# A minibinder against thiamine biosynthesis protein ThiS

The target is thiamine biosynthesis protein ThiS from Micrococcales.

Target sequence: MESRSAPVPGPGTGASLPEIEVHLFAAVAAALGAERMLLRAGTVDEALGQLRAATDAPGARVLDSCSLLVNSVVCRDRTRALAPGDRVDVLPPFAGG

Starting binder: PHFSAAELEQFRHFIRVMRRRLDGYRATGDPSLIDPDNRELFNEYAEPFKDVDDPEIRRGIRENQ

In silico complex, binder last:
Amino acid sequence: MESRSAPVPGPGTGASLPEIEVHLFAAVAAALGAERMLLRAGTVDEALGQLRAATDAPGARVLDSCSLLVNSVVCRDRTRALAPGDRVDVLPPFAGG
Amino acid sequence: PHFSAAELEQFRHFIRVMRRRLDGYRATGDPSLIDPDNRELFNEYAEPFKDVDDPEIRRGIRENQ
Repeated sequence: MESRSAPVPGPGTGASLPEIEVHLFAAVAAALGAERMLLRAGTVDEALGQLRAATDAPGARVLDSCSLLVNSVVCRDRTRALAPGDRVDVLPPFAGG
Repeated sequence: PHFSAAELEQFRHFIRVMRRRLDGYRATGDPSLIDPDNRELFNEYAEPFKDVDDPEIRRGIRENQ
């Protein structure tokens, strides 16, 4: 990704952490106030940590019960490394049980 | 079971997300995009919607099983 005026590989860009797209569903989207976010995170767990920090205790509880997709594929290993441009979908349980 | 219009639209969005992996498989041949764990997750999410009389939902469930 390059900006119009000053692509900067310096400290302001978080050069050690990839930029990823996070897509939030249902109660997670409501808790975060967004359906789509850009985050800089090196692992799925780091991305989840940032989401938890951006919401309250009920929102964090919803996040703890979510299923995760990385590039539309189920990801059970939350220590999985992320790459620039990865898409993470965060899916809370739909069926109230 | 009856669902709100919003609940139905959220599930349709989920169908479209899960379809992206199938489209990616068609484009790249990457076998990880047809992972059985995705099918299992889809079936779990789809279970409450199995009896919904909505053609897009019925087709989406059939295509992702």

All structures and binding effects described here come from a prediction model, not from laboratory measurement.

## Along the first helix

Step 1 combines Arg20Glu and Arg21Trp. The binder's Arg20 lies near the like charge of target Arg87, and its Arg21 only grazes target Ser72. The predicted effect on affinity is detrimental, so the starting design remains the incumbent, the best so far. The variant has no reliable docking position. Reversing the charge might be expected to suit Arg87, but any benefit cannot be separated from the effect of the bulky tryptophan next door.

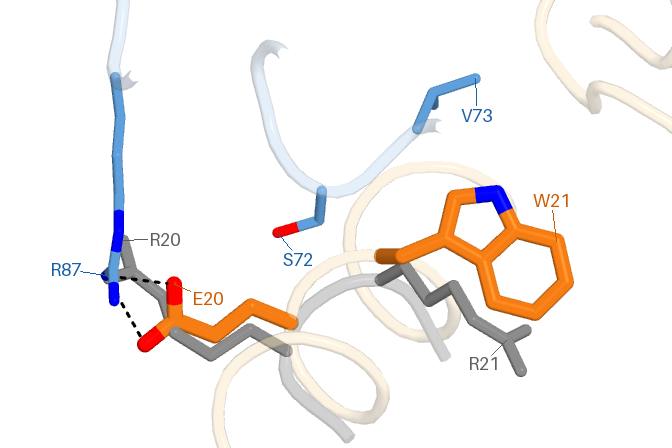
Arg20Glu and Arg21Trp near target Ser72, Val73 and Arg87, with old side chains gray, new ones orange and target residues blue. Only one of the repeated predictions is pictured each time, with dashes for its possible hydrogen bonds; only those that persist from model to model count as bonds in the text.

Step 2 is Gln10Ala. The binder's glutamine rests against target Phe25, Ala26 and Phe94, and hydrogen bonds to the Ala26 backbone. This variant is predicted to be a much stronger binder and becomes the incumbent. Alanine keeps only the Phe25 contact, but the whole binder shifts. Its Glu7 reaches target Phe94 and its His13 hydrogen bonds to target Asp89, while its Arg20 moves away from Arg87 and its Val17 gives up a backbone hydrogen bond to Ser72. The gain probably comes from this reseating more than from the methyl group itself.

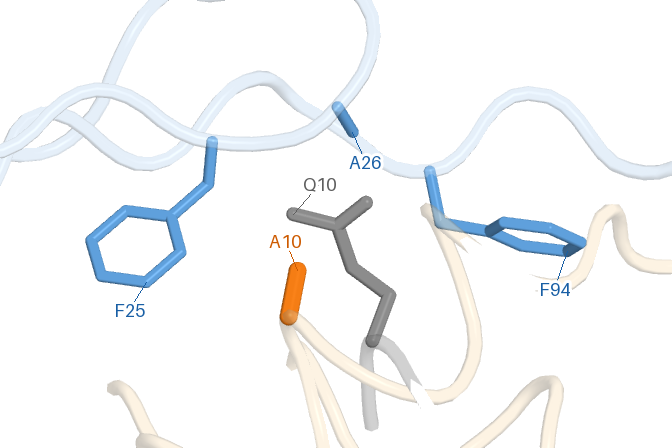
Gln10Ala beside target Phe25, Ala26 and Phe94.

Step 3, Ala6Leu, enlarges a binder residue that sits against target Ala26. Predicted affinity worsens sharply, and alanine stays. Leucine finds no consistent contact, the binder's Glu7–Phe94, Ala10–Phe25 and His13–Asp89 interactions with the target disappear, and Arg20 is back near target Arg87. The branched side chain seems to disturb the new seating of the helix.

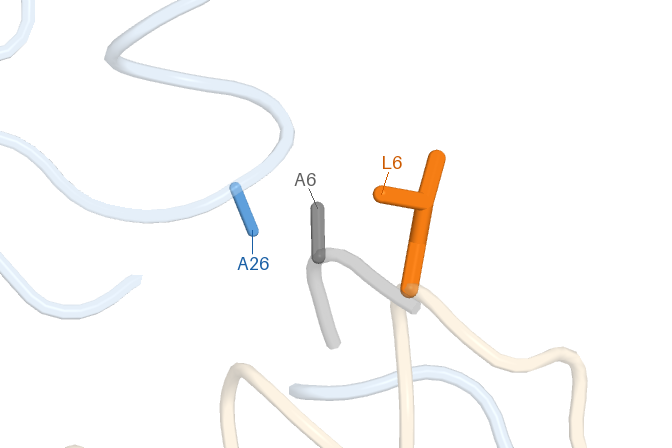
Ala6Leu next to target Ala26.

Step 4 pairs Glu7Leu with Val17Pro. In the incumbent, Glu7 lies against target Phe94 and Val17 against target Ser72. With both mutations, the complex is expected to be far less stable, and neither is kept. No credible pose emerges. Proline lacks the amide hydrogen that a helix needs, which makes it the natural suspect, though the leucine is not tested alone.

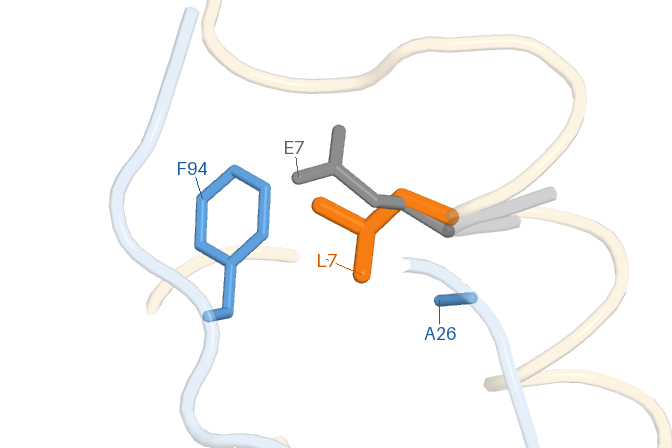
Glu7Leu near target Ala26 and Phe94, with the variant overlaid on the earlier design's pose.

## The second helix and the aromatic contacts

Step 5 is Leu41Thr, at a position in the binder's second helix that covers target Ser67 and Val74. The computed effect on affinity is strongly detrimental, so leucine is retained. The model can no longer place the binder with confidence. Threonine is shorter, more polar and less comfortable in a helix, and probably cannot supply the same hydrophobic cover.

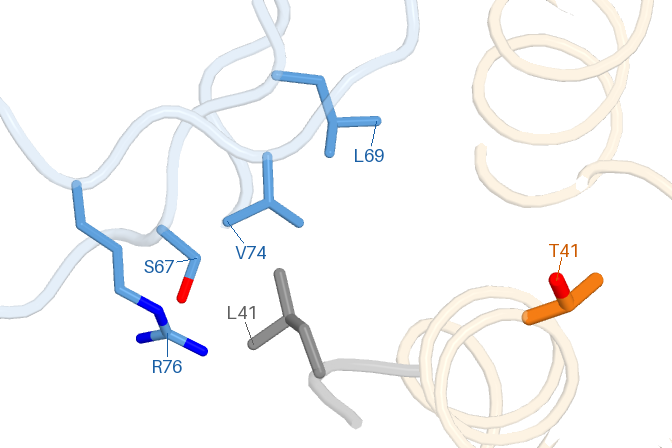
Leu41Thr overlaid on the earlier design's pose, with target Ser67, Leu69, Val74 and Arg76.

Step 6 replaces two binder phenylalanines through Phe14Thr and Phe49His. Phe14 contacts target Leu69 and Leu91, and Phe49 contacts target Phe94. The variant is modelled as a much weaker binder than the incumbent and is dropped. Thr14 reaches Leu91 but not Leu69, and His49 hardly meets Phe94. Both mutations put polar groups against greasy target side chains, so either could be responsible.

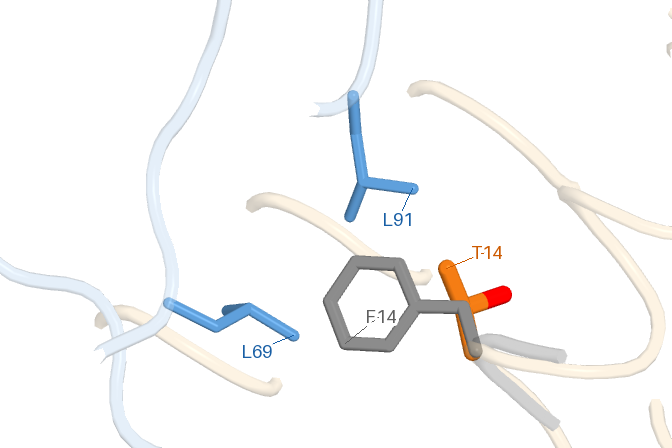
Phe14Thr facing target Leu69 and Leu91.

Step 7 introduces Tyr45Trp and Pro48Leu. The binder's Tyr45 lies on target Leu91 and Pro92 and hydrogen bonds to the backbone of both, while its Pro48 just brushes target Phe94. Predicted affinity improves, and both mutations enter the incumbent. Trp45 gives up those hydrogen bonds and packs against Leu91 and Phe94, whereas Leu48 remains marginal. Elsewhere, binder Ala10 gains target Pro92 and binder Asp35 gains target Val73, though Phe14 loses Leu91. The broad indole may suit this nonpolar patch, and removing a proline may steady the helix, but the credit belongs to the pair.

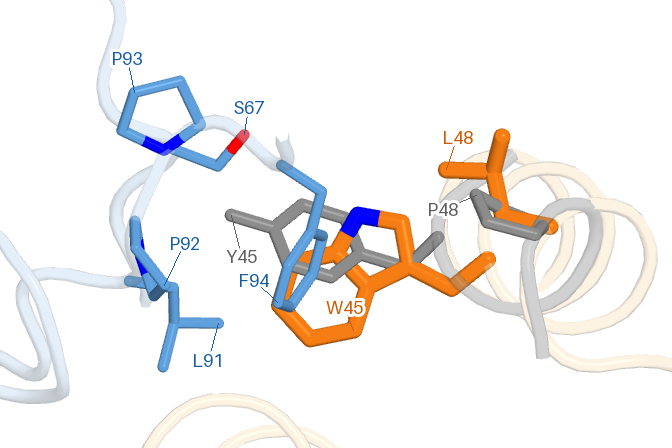
Tyr45Trp and Pro48Leu with target Ser67, Leu91, Pro92, Pro93 and Phe94.

Step 8, Leu48Ile, alters the binder residue that skims target Phe94. The complex is predicted to be about as stable as before, and leucine stays. Isoleucine makes fuller contact with Phe94, but the binder's Phe3 loses its own contact with that ring, so the two changes may cancel.

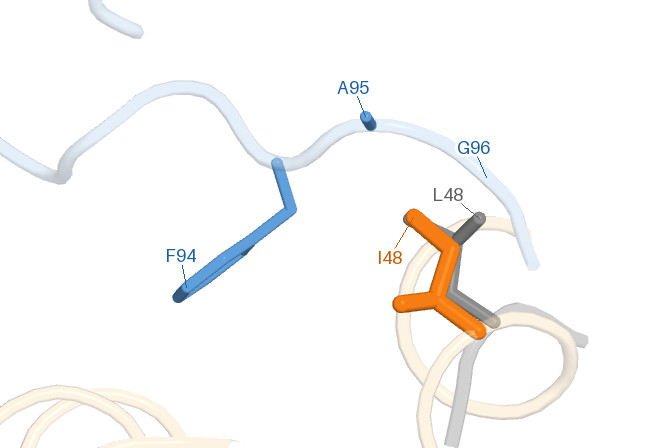
Leu48Ile near target Phe94, Ala95 and Gly96.

## The first helix from Ala26 to Ser72

Step 9 is Ala10Gln, which restores the binder's original residue where alanine now touches target Phe25 and Pro92. The predicted effect on affinity is beneficial, and this becomes the incumbent. Glutamine now fits among target Phe25, Leu91, Pro92 and Phe94, and hydrogen bonds to the backbone of Pro92 instead of Ala26. Binder Glu7 adds a hydrogen bond to the target Ala95 backbone and binder Phe3 reaches Gly96, although Val17 loses touch with Leu69. Removing this same glutamine helped in step 2, so its value apparently depends on context. With Trp45 and Leu48 present, it may be able to use the Pro92 backbone that Tyr45 engaged before step 7.

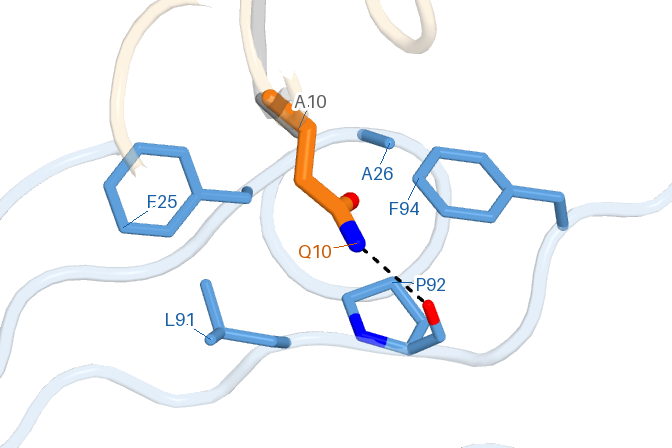
Ala10Gln among target Phe25, Ala26, Leu91, Pro92 and Phe94.

Step 10, Gln10Arg, changes that same binder residue, with its nonpolar neighbours and its hydrogen bond to target Pro92. The arginine variant is predicted to bind far more weakly, so glutamine is kept. The binder has no dependable pose. A site that takes alanine or glutamine probably has trouble burying a longer, charged side chain.

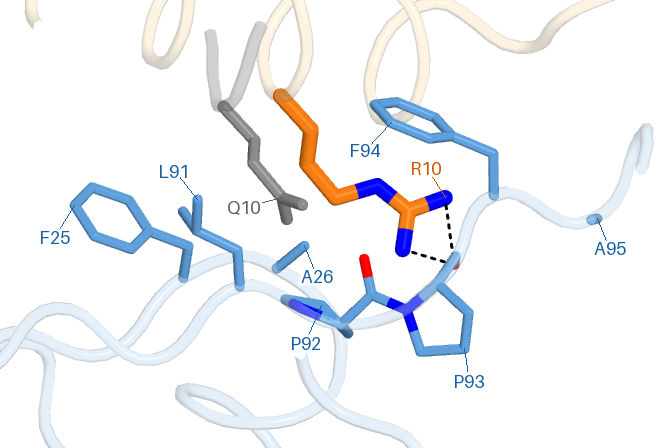
Gln10Arg with target Phe25, Ala26 and the stretch from Leu91 to Ala95.

Step 11 is Arg21Gln, at a binder position only lightly in touch with target Asn71, Ser72 and Val73. Predicted affinity is maintained, and the incumbent is unchanged. Glutamine still grazes Ser72 and Val73, and binder Leu41 loses its Val74 contact without evident cost. The charge at position 21 seems to contribute little.

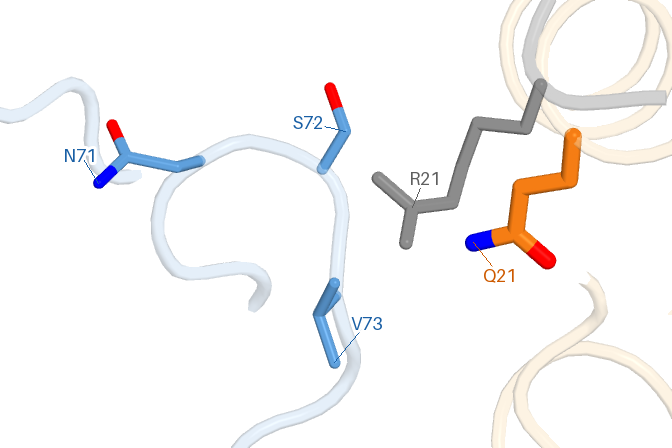
Arg21Gln beside target Asn71, Ser72 and Val73.

Step 12 is His13Phe. The binder's histidine leans on target Phe25 and hydrogen bonds to target Asp89. With phenylalanine, the modelled complex is about equally stable, and histidine stays. The new ring spreads over Phe25, Arg87, Asp89 and Leu91, so wider packing plausibly makes up for the lost hydrogen bond.

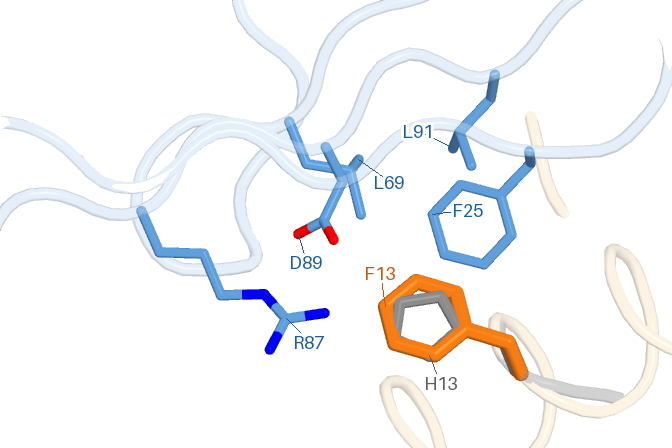
His13Phe with target Phe25, Leu69, Arg87, Asp89 and Leu91.

Step 13 combines Ala6Met and Glu7Gln. Binder Ala6 touches target Ala26, while binder Glu7 lies on Phe94 and hydrogen bonds to the Ala95 backbone. No real effect on affinity is expected, and the pair is not adopted. Met6 keeps Ala26, and Gln7 keeps Phe94 without the hydrogen bond. Size alone therefore seems not to explain the leucine result in step 3. Methionine's flexible, unbranched chain may fit more easily, although the surrounding sequence also differs.

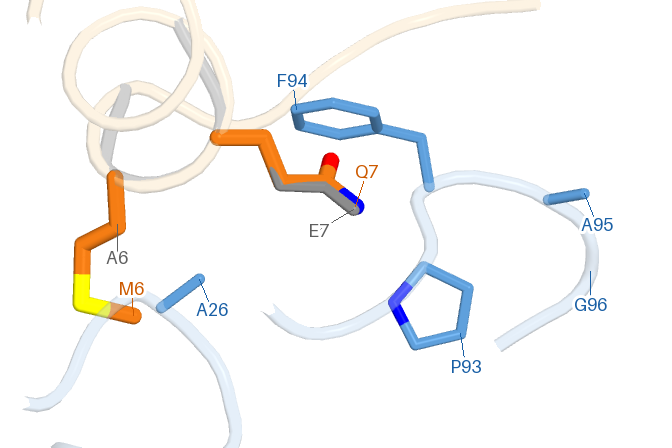
Ala6Met and Glu7Gln near target Ala26, Pro93, Phe94, Ala95 and Gly96.

## The second helix between Ser72 and Phe94

Step 14 tries Leu48Ile again, now with Gln10 in the binder and Leu48 still at the fringe of target Phe94. The variant is predicted to bind about as well as the incumbent, which keeps its leucine. Isoleucine only skims Phe94 and Gly97, consistent with an edge position that accepts either isomer.

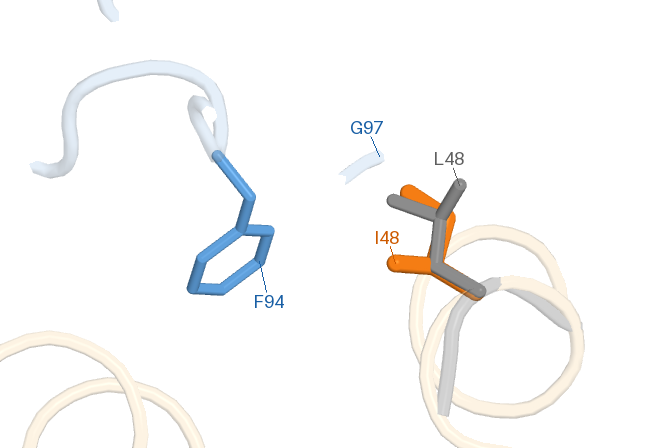
Leu48Ile near target Phe94 and Gly97.

Step 15, Asn38Leu, replaces a binder side chain that hydrogen bonds to the backbone of target Ser72 and Val74. Computed affinity falls steeply, and asparagine is retained. Leucine packs against Leu69 and Val74. Binder Asp35 trades its Val73 contact for a hydrogen bond to the Val74 backbone, binder Phe11 and Phe14 gain target Phe94 and Leu91 respectively, and Leu41 loses Val74. The added packing apparently cannot replace an amide that satisfies the backbone of this target loop.

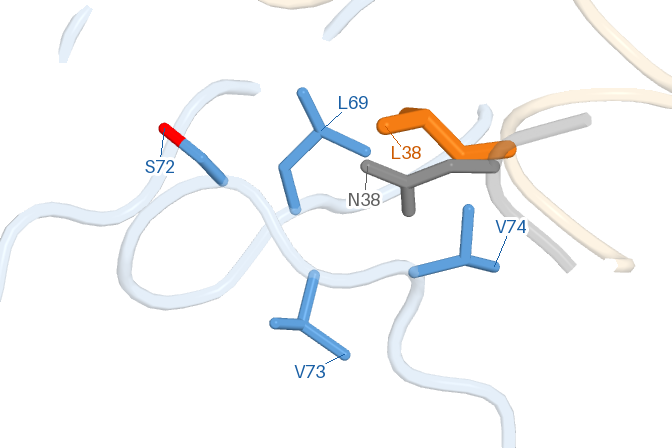
Asn38Leu against target Leu69, Ser72, Val73 and Val74.

Step 16 pairs Pro1His with Asn38Val. The binder's Pro1 scarcely reaches target Gly97, while Asn38 holds the Ser72 and Val74 backbone. The complex is predicted to be much less stable with these mutations, and both are discarded. No convincing pose is found. Valine, like leucine, has no side-chain hydrogen bonding group, so position 38 is the likelier cause, though His1 cannot be excluded.

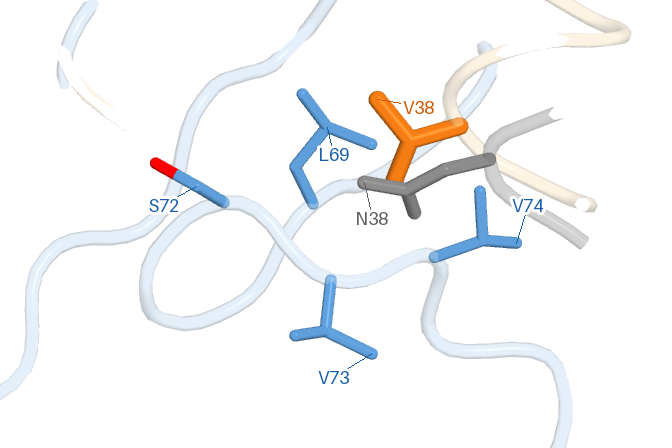
Asn38Val with target Leu69, Ser72, Val73 and Val74.

Step 17 is Phe49Met, where the binder's ring lies against target Phe94. The predicted effect on affinity is negligible, and phenylalanine stays. Methionine preserves the contact, suggesting that a nonpolar side chain is enough here and need not be aromatic.

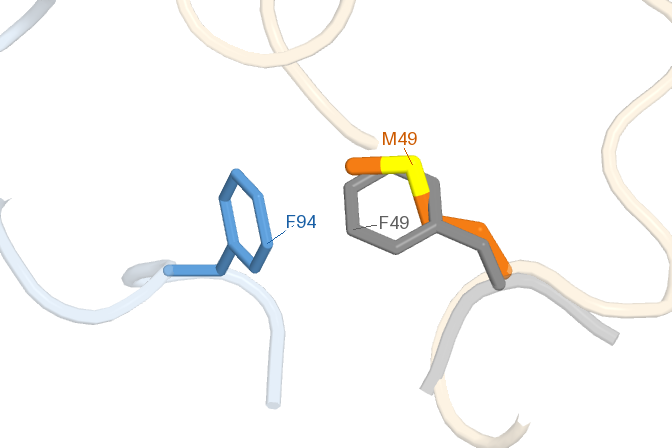
Phe49Met against target Phe94.

## The assembled interface

The best design is the incumbent from step 9: PHFSAAELEQFRHFIRVMRRRLDGYRATGDPSLIDPDNRELFNEWAELFKDVDDPEIRRGIRENQ

Because position 10 has returned to glutamine, it differs from the start only by Tyr45Trp and Pro48Leu. It is nevertheless predicted to bind far better, with a confidently modelled interface.

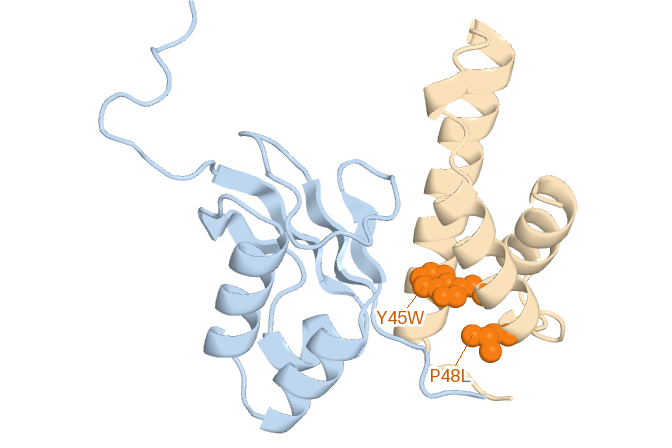
The final complex, with the target pale blue, the binder pale orange and the side chains that differ from the start as orange spheres.

The predictions favor nonpolar cover for the target's Leu69, Leu91 and Phe94. Binder Phe14 covers Leu69, Trp45 (alongside Leu48) spans Leu91 and Phe94, and phenylalanine or methionine at 49 adds to the packing on Phe94. Binder Leu41 covers target Ser67 and Val74.

They also favor neutral amides where the target offers its backbone: binder Asn38 for Ser72 and Val74, and, with Trp45 and Leu48 present, Gln10 for Pro92. Binder Asp37 and Glu40 form salt bridges with target Arg76, though neither is tested by mutation. There is some latitude at binder positions 13, 21 and 48, and for methionine and glutamine together at 6 and 7.

The predictions disfavor arginine at binder position 10, a nonpolar residue at 38, threonine at 41 and, in the background tested, leucine at 6. Polar replacements at 14 and 49, proline at 17, and Glu20 with Trp21 also look unfavorable, though each is seen only as part of a double mutation.